Side-chain preferences of a minibinder against plasmid maintenance system killer protein

This site on the bacterial plasmid maintenance system killer protein mixes positively charged arginine and lysine side chains with exposed aromatic and aliphatic ones. The chemical problem is to cover that surface without stripping water from charges that are then left unpaired. The binder is a helical protein of 94 residues.

Target sequence: MVVIIACVIKSFADSETQLLWVTGKSRRNPTPNLRRAALRKLFMIDSAGTLADLQIPPGNRLETLKGNRKGQHSIRINDQFRICFVWQEGNAYAVEITDYH

Starting binder sequence: DENFREAYEEIQELFQEFFESAGETPTPEERARLMQIAREVFQETERELERLKRERGREPTEEEFFAVFRAFLPKYFRLLIAIVGRAREARARQ

The two are predicted to dock like this:
């Protein structure tokens, strides 16, 4: 049987987000709960069939960004962190965990 | 084992995030289907890990475990979206 891998995420904007997604580990020292929450949100992005899927659950607080991040979207990890990404033709690019403070 | 315990916790956390934080409750039929799909995810994960073990001649690593698990988990995630999306649509019409 072939493992079916959903590959919606096509690129990352930074090496720490990539390292977390590929290995499940981080060189920065986030708490285990933050690491697991971040991986869960990355998983949601990688599994979304449409951008609108990411409106669910509503705690994602899906936003279309403005200003310096025009053309990007974000979903919430917690009160301090979001994941920013470009959504294009069913794929996510330039995926980045961002300190929202 | 520890990896399966963590995977089970991940499924529970997804369920809680979709239902408890959203204020939704699945019907008994929807809950049964969610449980059946979760069982399938674990069965598929187990089968693929055995295939990898045979191919590589060693136990799968934690990273390999979760890569395989996450490859099968989207069917559970998509069912969560379908259930909660329908509930939200129905409420918006009231």
């Amino acid at each position: 049987m072939v493992v079916i891998i959903a590959c919606v995420i096509k690129s990352f904007a930074d090496s720490e987000t990539q390292l977390l997604w590929v290995t499940g580990k981080s060189r920065r020292n986030p708490t285990p709960n933050l690491r697991r929450a971040a991986l869960r949100k990355l998983f949601m992005i990688d599994s979304a069939g449409t951008l609108a899927d990411l409106q669910i659950p509503p705690g994602n607080r899906l936003e279309t960004l403005k200003g310096n991040r025009k053309g990007q979207h974000s979903i919430r990890i917690n009160d301090q962190f979001r994941i920013c990404f470009v959504w294009q033709e069913g794929n996510a690019y330039a995926v980045e965990i961002t300190d929202y403070h | 084992d520890e990896n399966f315990r963590e995977a089970y916790e991940e499924i529970q956390e997804l369920f809680q995030e979709f239902f408890e934080s959203a204020g939704e409750t699945p019907t008994p039929e929807e809950r049964a289907r969610l449980m059946q799909i979760a069982r399938e995810v674990f069965q598929e994960t187990e089968r693929e890990l055995e295939r990898l073990k045979r191919e590589r001649g060693r136990e799968p690593t934690e990273e390999e475990f979760f890569a395989v698990f996450r490859a099968f988990l989207p069917k559970y995630f998509r069912l969560l979206i379908a259930i909660v999306g329908r509930a939200r649509e129905a409420r918006a019409r009231q």

Every structure here is predicted, and every binding outcome is inferred from those structures rather than measured. Each mutant is made from the running best and compared with it, beginning with the starting binder. All edits are to the binder.

1. E10F replaces a helix 1 glutamate that has no stable contact with the target. For E10F, predicted binding to the target is much higher, and this mutant becomes the running best. The new ring lies against target L39, R40 and F43. Elsewhere, binder E13 gains packing against target R40, and binder S21 hydrogen-bonds to the backbone of target G59. The likely benefit is that a nonpolar ring covers the leucine, the phenylalanine and the hydrocarbon stem of the arginine, a surface poorly suited to a carboxylate.

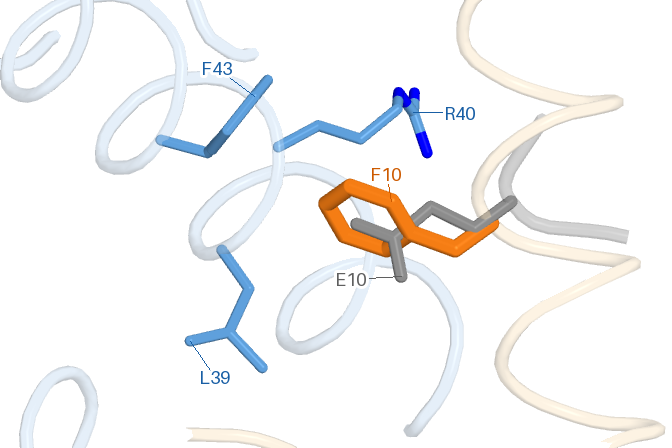
E10F beside target L39, R40 and F43, with the old side chain in gray, the new one in orange and target residues in blue. Each close-up shows one of several predicted models, with close polar atoms joined by dashes; the text follows the consensus of the predictions, so the two can differ.

2. R88M changes a helix 3 arginine that only grazes target P58. Within the binder, this change does not appreciably alter predicted affinity for the target, so it is not kept. Methionine settles against the proline ring, but this small nonpolar contact at the rim apparently adds little alone.

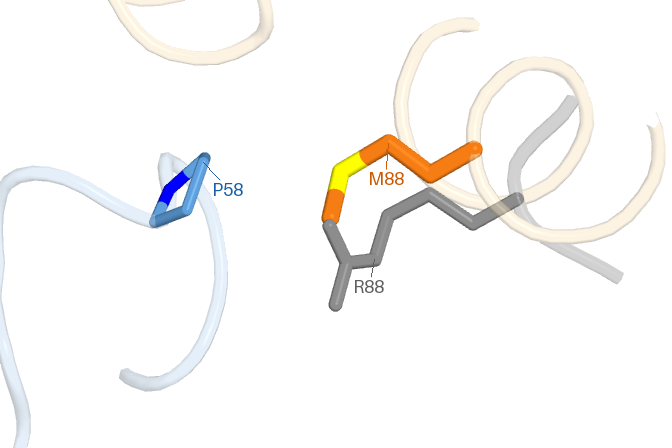
R88M next to target P58.

3. F10Y adds a hydroxyl to the binder ring that covers target L39, R40 and F43. Our model suggests that F10Y hinders recognition of the target, and F10 stays. Tyrosine still meets L39 and R40 but loses F43. The hydroxyl probably needs room or a polar partner, shifting the ring away from its aromatic neighbour.

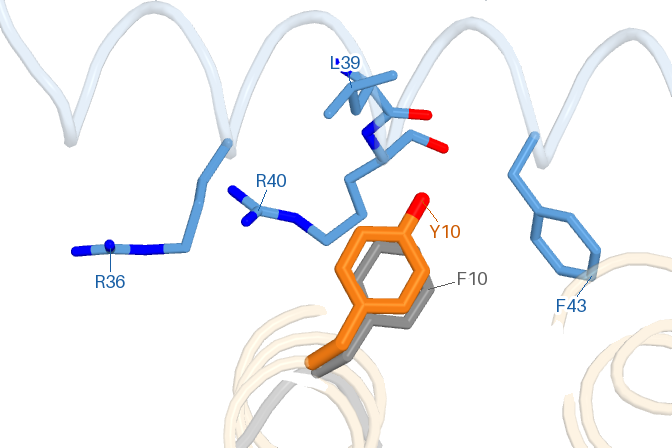
F10Y among target R36, L39, R40 and F43.

4. E17K+E63L+R78P alters the helix 1 glutamate that forms salt bridges with target R40 and K41, along with two helix 3 residues: E63, resting on target T23, and R78, brushing target I5. For this combination, predicted binding is much lower, and the running best stands. No reliable bound arrangement emerges. Lysine would face like charges and proline could disrupt helix 3, but the separate effects are unresolved.

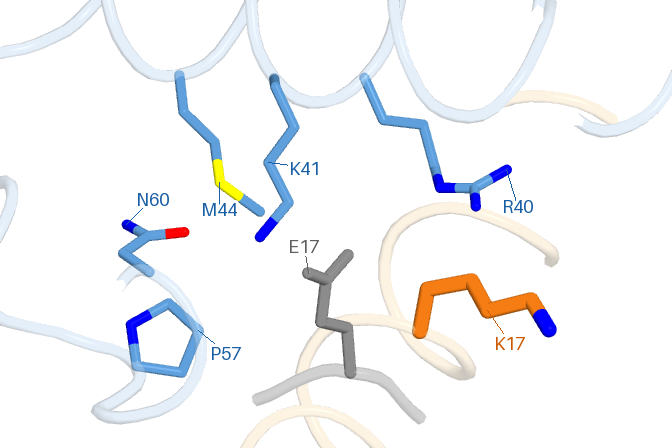
E17K with target R40, K41, M44, P57 and N60.

5. E17M+E63S+F72M again edits the binder glutamates that contact target R40, K41 and T23, and also F72 in helix 3, which leans on target V2 and V3. The combined change sharply decreases predicted affinity and is dropped. M17 lies against target R40 and M44 without salt bridges, S63 hardly reaches T23, and M72 has no lasting contact. Binder F66 picks up target G24. The new packing seems unable to repay the lost charge pairing and aromatic contact, though no single edit can be blamed.

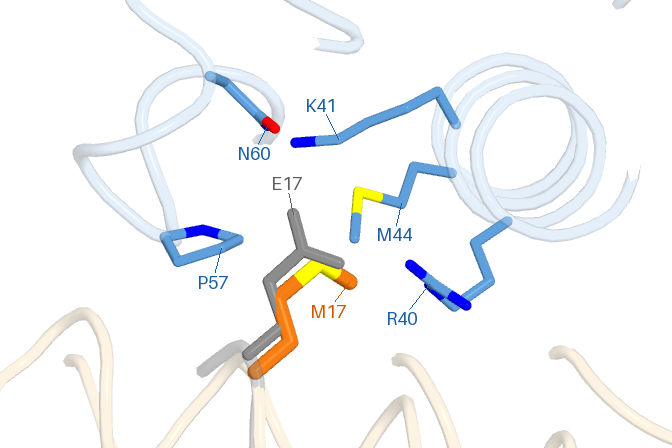
E17M with target R40, K41, M44, P57 and N60.

6. F42L+L73S+R88M combines an edit in helix 2, where F42 has no stable target contact, with edits in helix 3, where L73 touches target F43 and R88 skims target P58. Our model suggests that the combination enhances recognition, and all three edits enter the running best. S73 still meets F43, and M88 rests on P58. Binder E13 and L14 lose packing against target R40, as does binder P74 against target F43, so the contacts do not readily explain the gain. Since R88M alone is neutral, the benefit presumably involves F42L, L73S or an interplay among the edits.

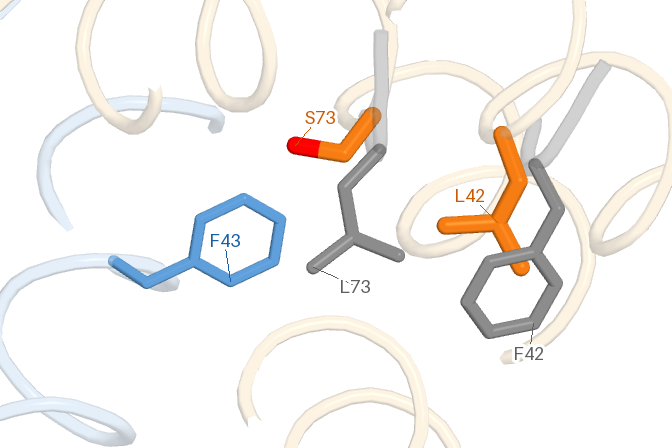
L73S and F42L in the binder, shown with target F43.

7. E17W+S73K+G85W enlarges three binder residues: E17, paired with target R40 and K41; S73, against target F43; and G85 in helix 3, just within reach of target I56. For this mutant, predicted binding is much lower, and none of its edits is kept. The binder cannot be placed with confidence. Crowding and removal of the acidic side chain are both plausible causes.

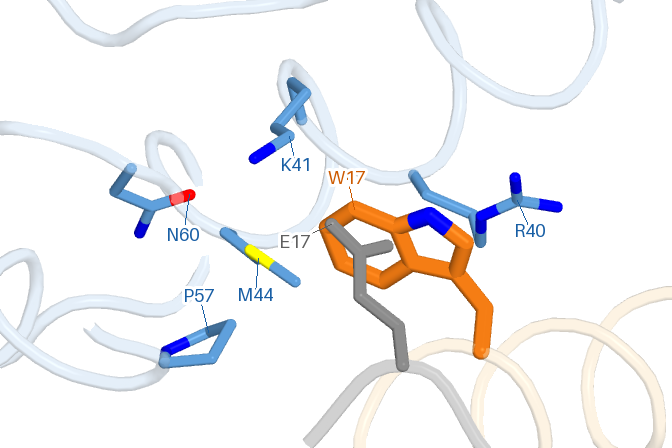
E17W with target R40, K41, M44, P57 and N60.

8. F77W enlarges a helix 3 ring that sits against target F43, M44 and S47. The change greatly decreases predicted affinity and is set aside. Tryptophan keeps the same partners, while binder E13, L14 and S21 gain packing against target R36, R40 and P57, respectively. These contacts do not account for the loss. One possibility is that the indole is too bulky to fit here without strain.

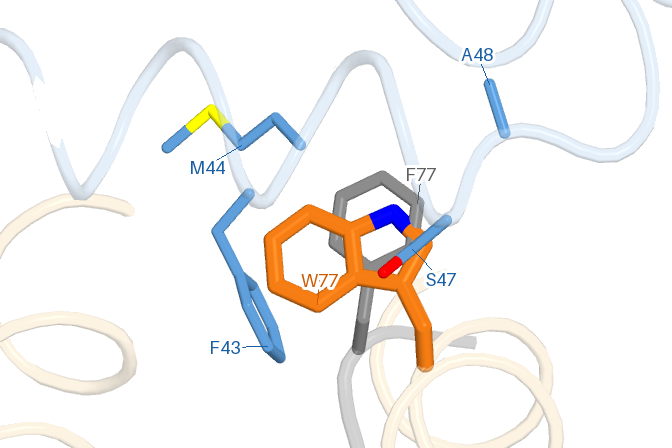
F77W facing target F43, M44, S47 and A48.

9. F77V shrinks that same side chain, which contacts target F43, M44 and S47. Our model suggests that F77V enhances recognition, and it joins the running best. Valine retains only S47. Binder F10 and E13 gain packing against target R36, and binder L14 trades target F43 for R40. Taken with F77W, this suggests that space at position 77 is limited and that a smaller residue lets helix 1 seat more comfortably.

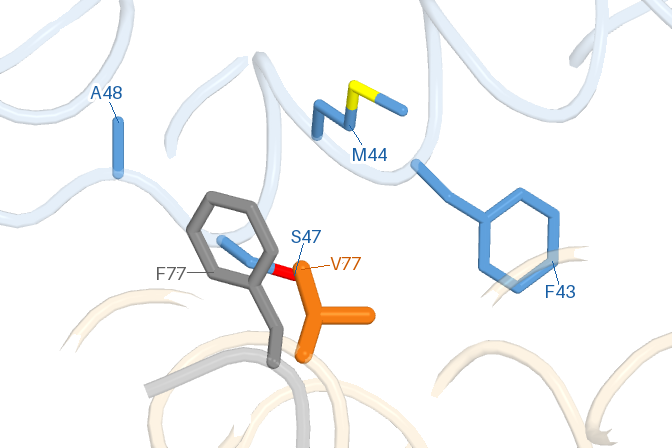
F77V facing target F43, M44, S47 and A48.

10. E17P replaces the glutamate that pairs with target R40 and K41 and now also lies against target M44. For E17P, predicted binding is much lower, so E17 remains. Proline makes only a glancing contact with target P57, and binder E13, A22 and I81 lose packing against target R36, P58 and D53, respectively. Proline removes both the charge and a backbone hydrogen-bond donor, so helix distortion probably compounds the loss of the salt bridges.

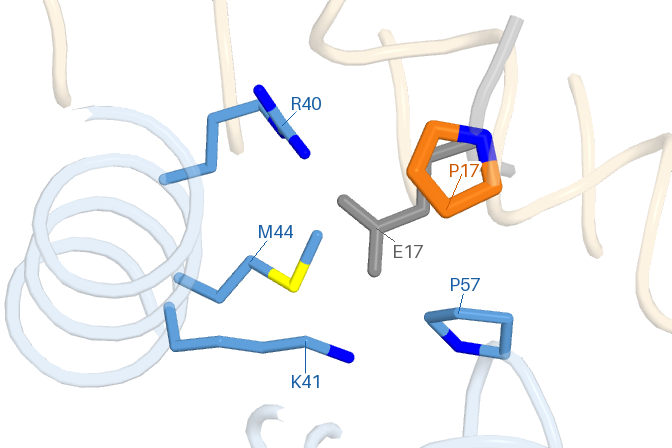
E17P with target R40, K41, M44 and P57.

11. N3L edits an asparagine near the start of helix 1 that has no persistent target contact. The change leaves predicted affinity essentially unaltered and is not carried forward. Leucine finds no partner either, probably because this position is too far from the target for added hydrophobicity to matter.

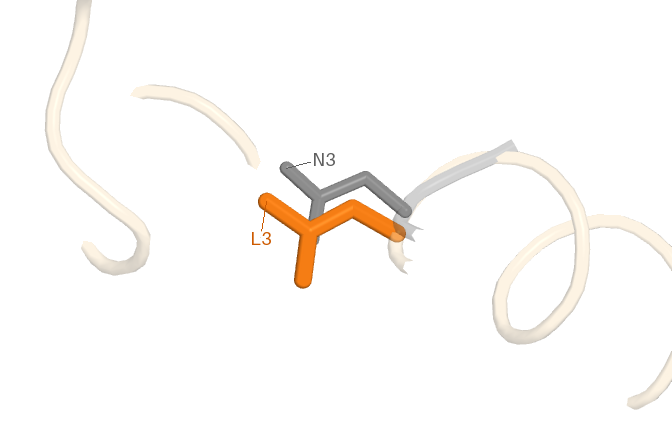
N3L, with no target residue near enough to be drawn.

12. R51E reverses the charge of a helix 2 residue that does not consistently touch the target. Our model suggests that R51E has little effect on recognition, and the running best is unchanged. Glutamate also makes no stable contact. An added acid apparently offers little when it has no basic target residue to pair with.

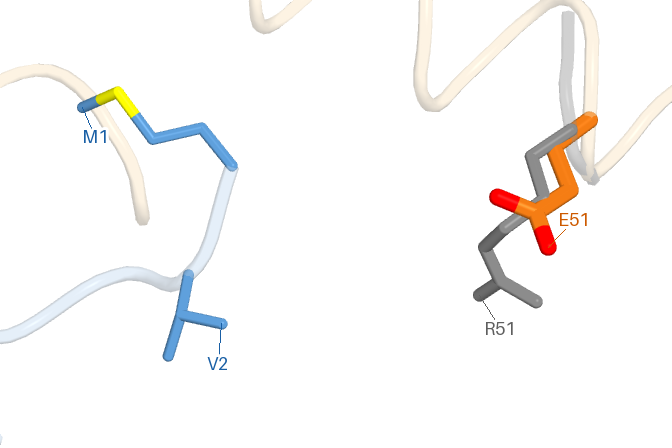
R51E shown with target M1 and V2.

13. F18W enlarges the helix 1 ring that nestles against target M44, I56 and P57. For F18W, predicted binding is much lower, and F18 is retained. Tryptophan keeps M44 and P57 but loses I56. Binder E13, E17 and A22 also lose packing against target R36, M44 and P58, respectively. Losses spread along the helix suggest that the larger ring fits this nonpolar hollow poorly and displaces its neighbours.

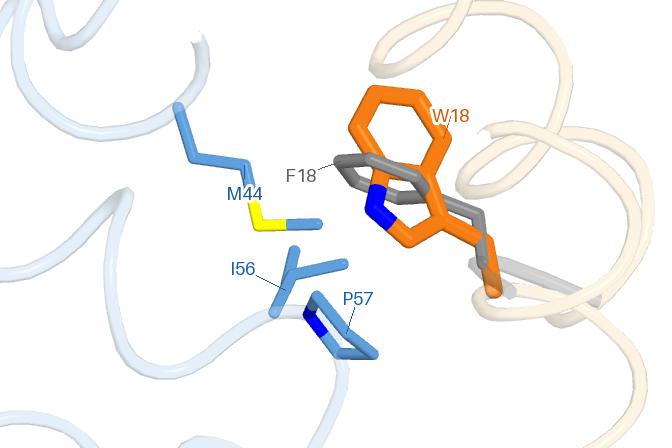
F18W against target M44, I56 and P57.

14. F10R+E13Y+F69G changes F10, which covers target R36, L39, R40 and F43; E13 in helix 1, which forms salt bridges with target R36 and R40; and F69 in helix 3, which touches target F43. Together, these edits greatly decrease predicted affinity and are discarded. The modelled complex is too uncertain to assign contacts. Likely contributors are a positive charge beside the target arginines, a missing carboxylate and reduced cover over F43.

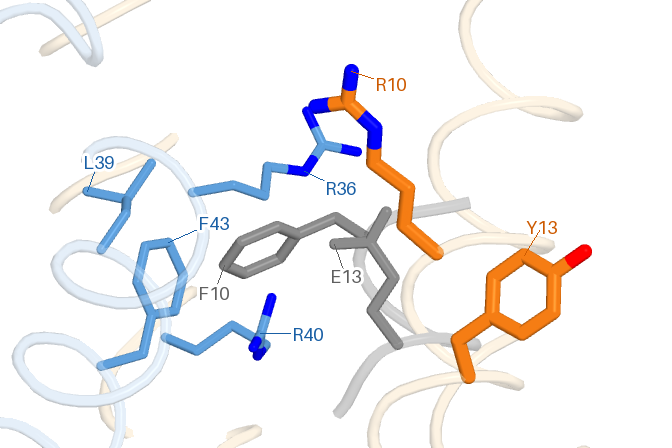
F10R and E13Y laid onto the earlier design's pose, with target R36, L39, R40 and F43.

15. E62M replaces a helix 3 glutamate that forms a salt bridge with target K25. Our model suggests that recognition is largely unaffected, so E62 stays. Methionine lies along K25 instead, binder R51 gains contact with target M1, and binder F66 loses target L39. The salt bridge may be worth little at this edge of the site, or the new packing may offset its loss.

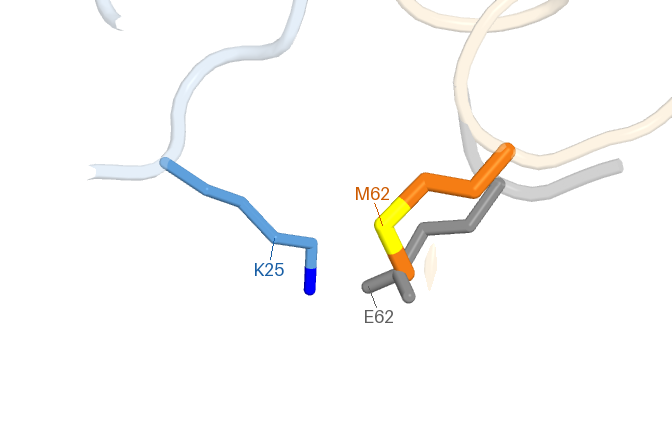
E62M beside target K25.

16. F10A+E13L+F66D edits the ring over target R36, L39, R40 and F43, the acid paired with target R36 and R40, and F66 in helix 3, which spans target V22, T23, G24, L39 and F43. For this mutant, predicted binding is much lower, and the running best holds. No dependable binding geometry results. Removing aromatic cover and salt bridges while placing aspartate against nonpolar surface probably undermines the interface, although each edit's share is unknown.

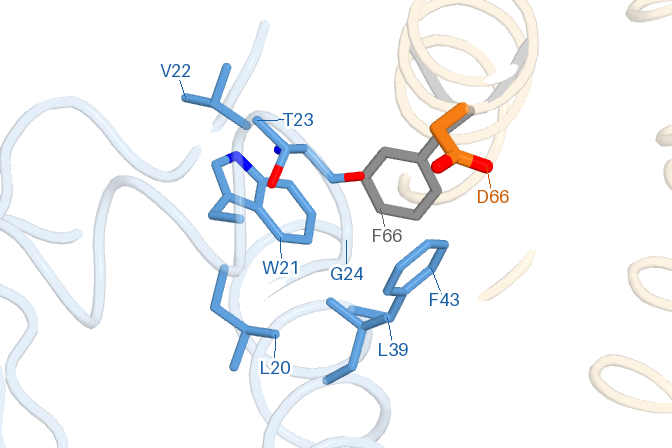
F66D laid onto the earlier design's pose, with target residues including V22, T23, G24, L39 and F43.

17. A92E adds a charge near the end of helix 3, where alanine has no regular target partner. The change makes little difference to predicted affinity and is not adopted. Glutamate likewise engages nothing on the target and presumably stays in solvent.

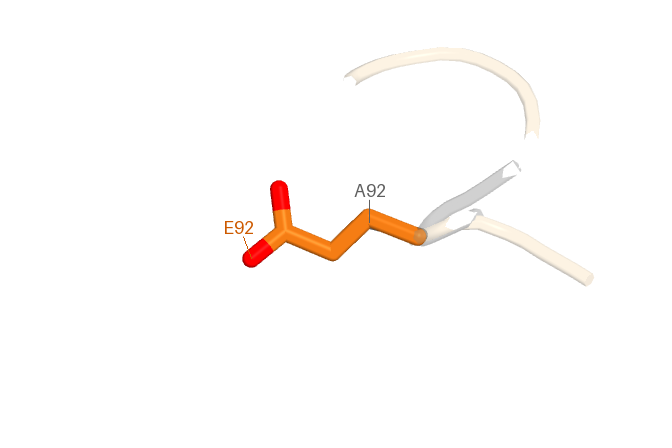
A92E, with no target residue close enough to appear.

18. E13D+L14R+A71K shortens the acid paired with target R36 and R40, replaces the helix 1 leucine lying against R40, and changes a helix 3 alanine that grazes target I5. Our model suggests that this combination strongly hinders recognition, and it is not kept. The binder's placement becomes uncertain. R14 may repel target R40, and aspartate may be too short to preserve the salt bridges, but neither effect is isolated.

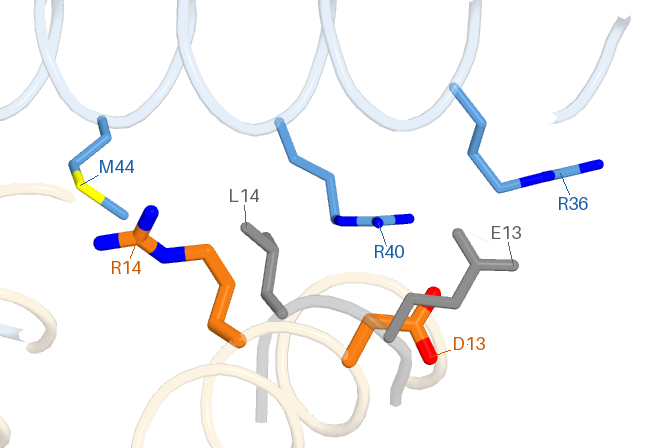
L14R and E13D with target R36, R40 and M44.

19. R70K changes a helix 3 arginine that hydrogen-bonds to the backbone of target W21 and V22 and rests against target W21 and F43. For R70K, predicted binding is about steady, and R70 is retained. Lysine preserves the packing and the bond to W21 but loses the bond to V22. A long, positively charged donor of either kind appears adequate.

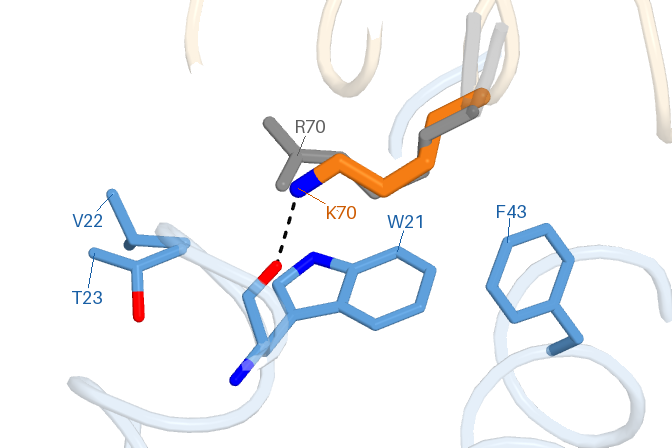
R70K with target W21, V22, T23 and F43.

The best design overall is mutant 9, which carries E10F+F42L+L73S+F77V+R88M relative to the start. Its predicted binding is far better than that of the starting binder, and its interface is modelled with confidence.

Final binder sequence: DENFREAYEFIQELFQEFFESAGETPTPEERARLMQIAREVLQETERELERLKRERGREPTEEEFFAVFRAFSPKYVRLLIAIVGRAMEARARQ

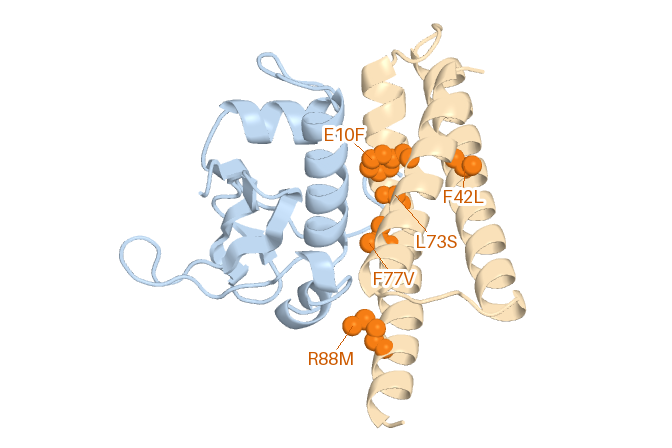
The whole final complex, with the target in pale blue, the binder in pale orange and side chains that differ from the start as orange spheres.

The predictions favor a binder whose helix 1 interleaves phenylalanines with glutamates. Binder F10 covers target L39, F43 and the neighbouring arginines, while F18 fits against target M44, I56 and P57. Even related rings fare worse, whether tyrosine at 10 or tryptophan at 18. Binder E13 and E17 pair with the basic cluster of target R36, R40 and K41. Every mutant that alters either acid has much lower predicted binding, although each also carries other edits or introduces proline, so the value of the charge itself remains an inference.

On helix 3, the predictions favor compact valine over a large aromatic at position 77, opposite target S47. Binder F66 and F69 supply nonpolar cover around target F43 and seem worth retaining, though they are changed only in combinations. Support for binder L42, S73 and M88 likewise applies to the group. Position 70 accepts arginine or lysine as a donor to the target backbone, and the edits tried at binder positions 3, 51, 62 and 92 matter little. The models argue for avoiding extra bulk at 18 and 77, proline within the contact helices and, more tentatively, positive charge facing the target's basic cluster.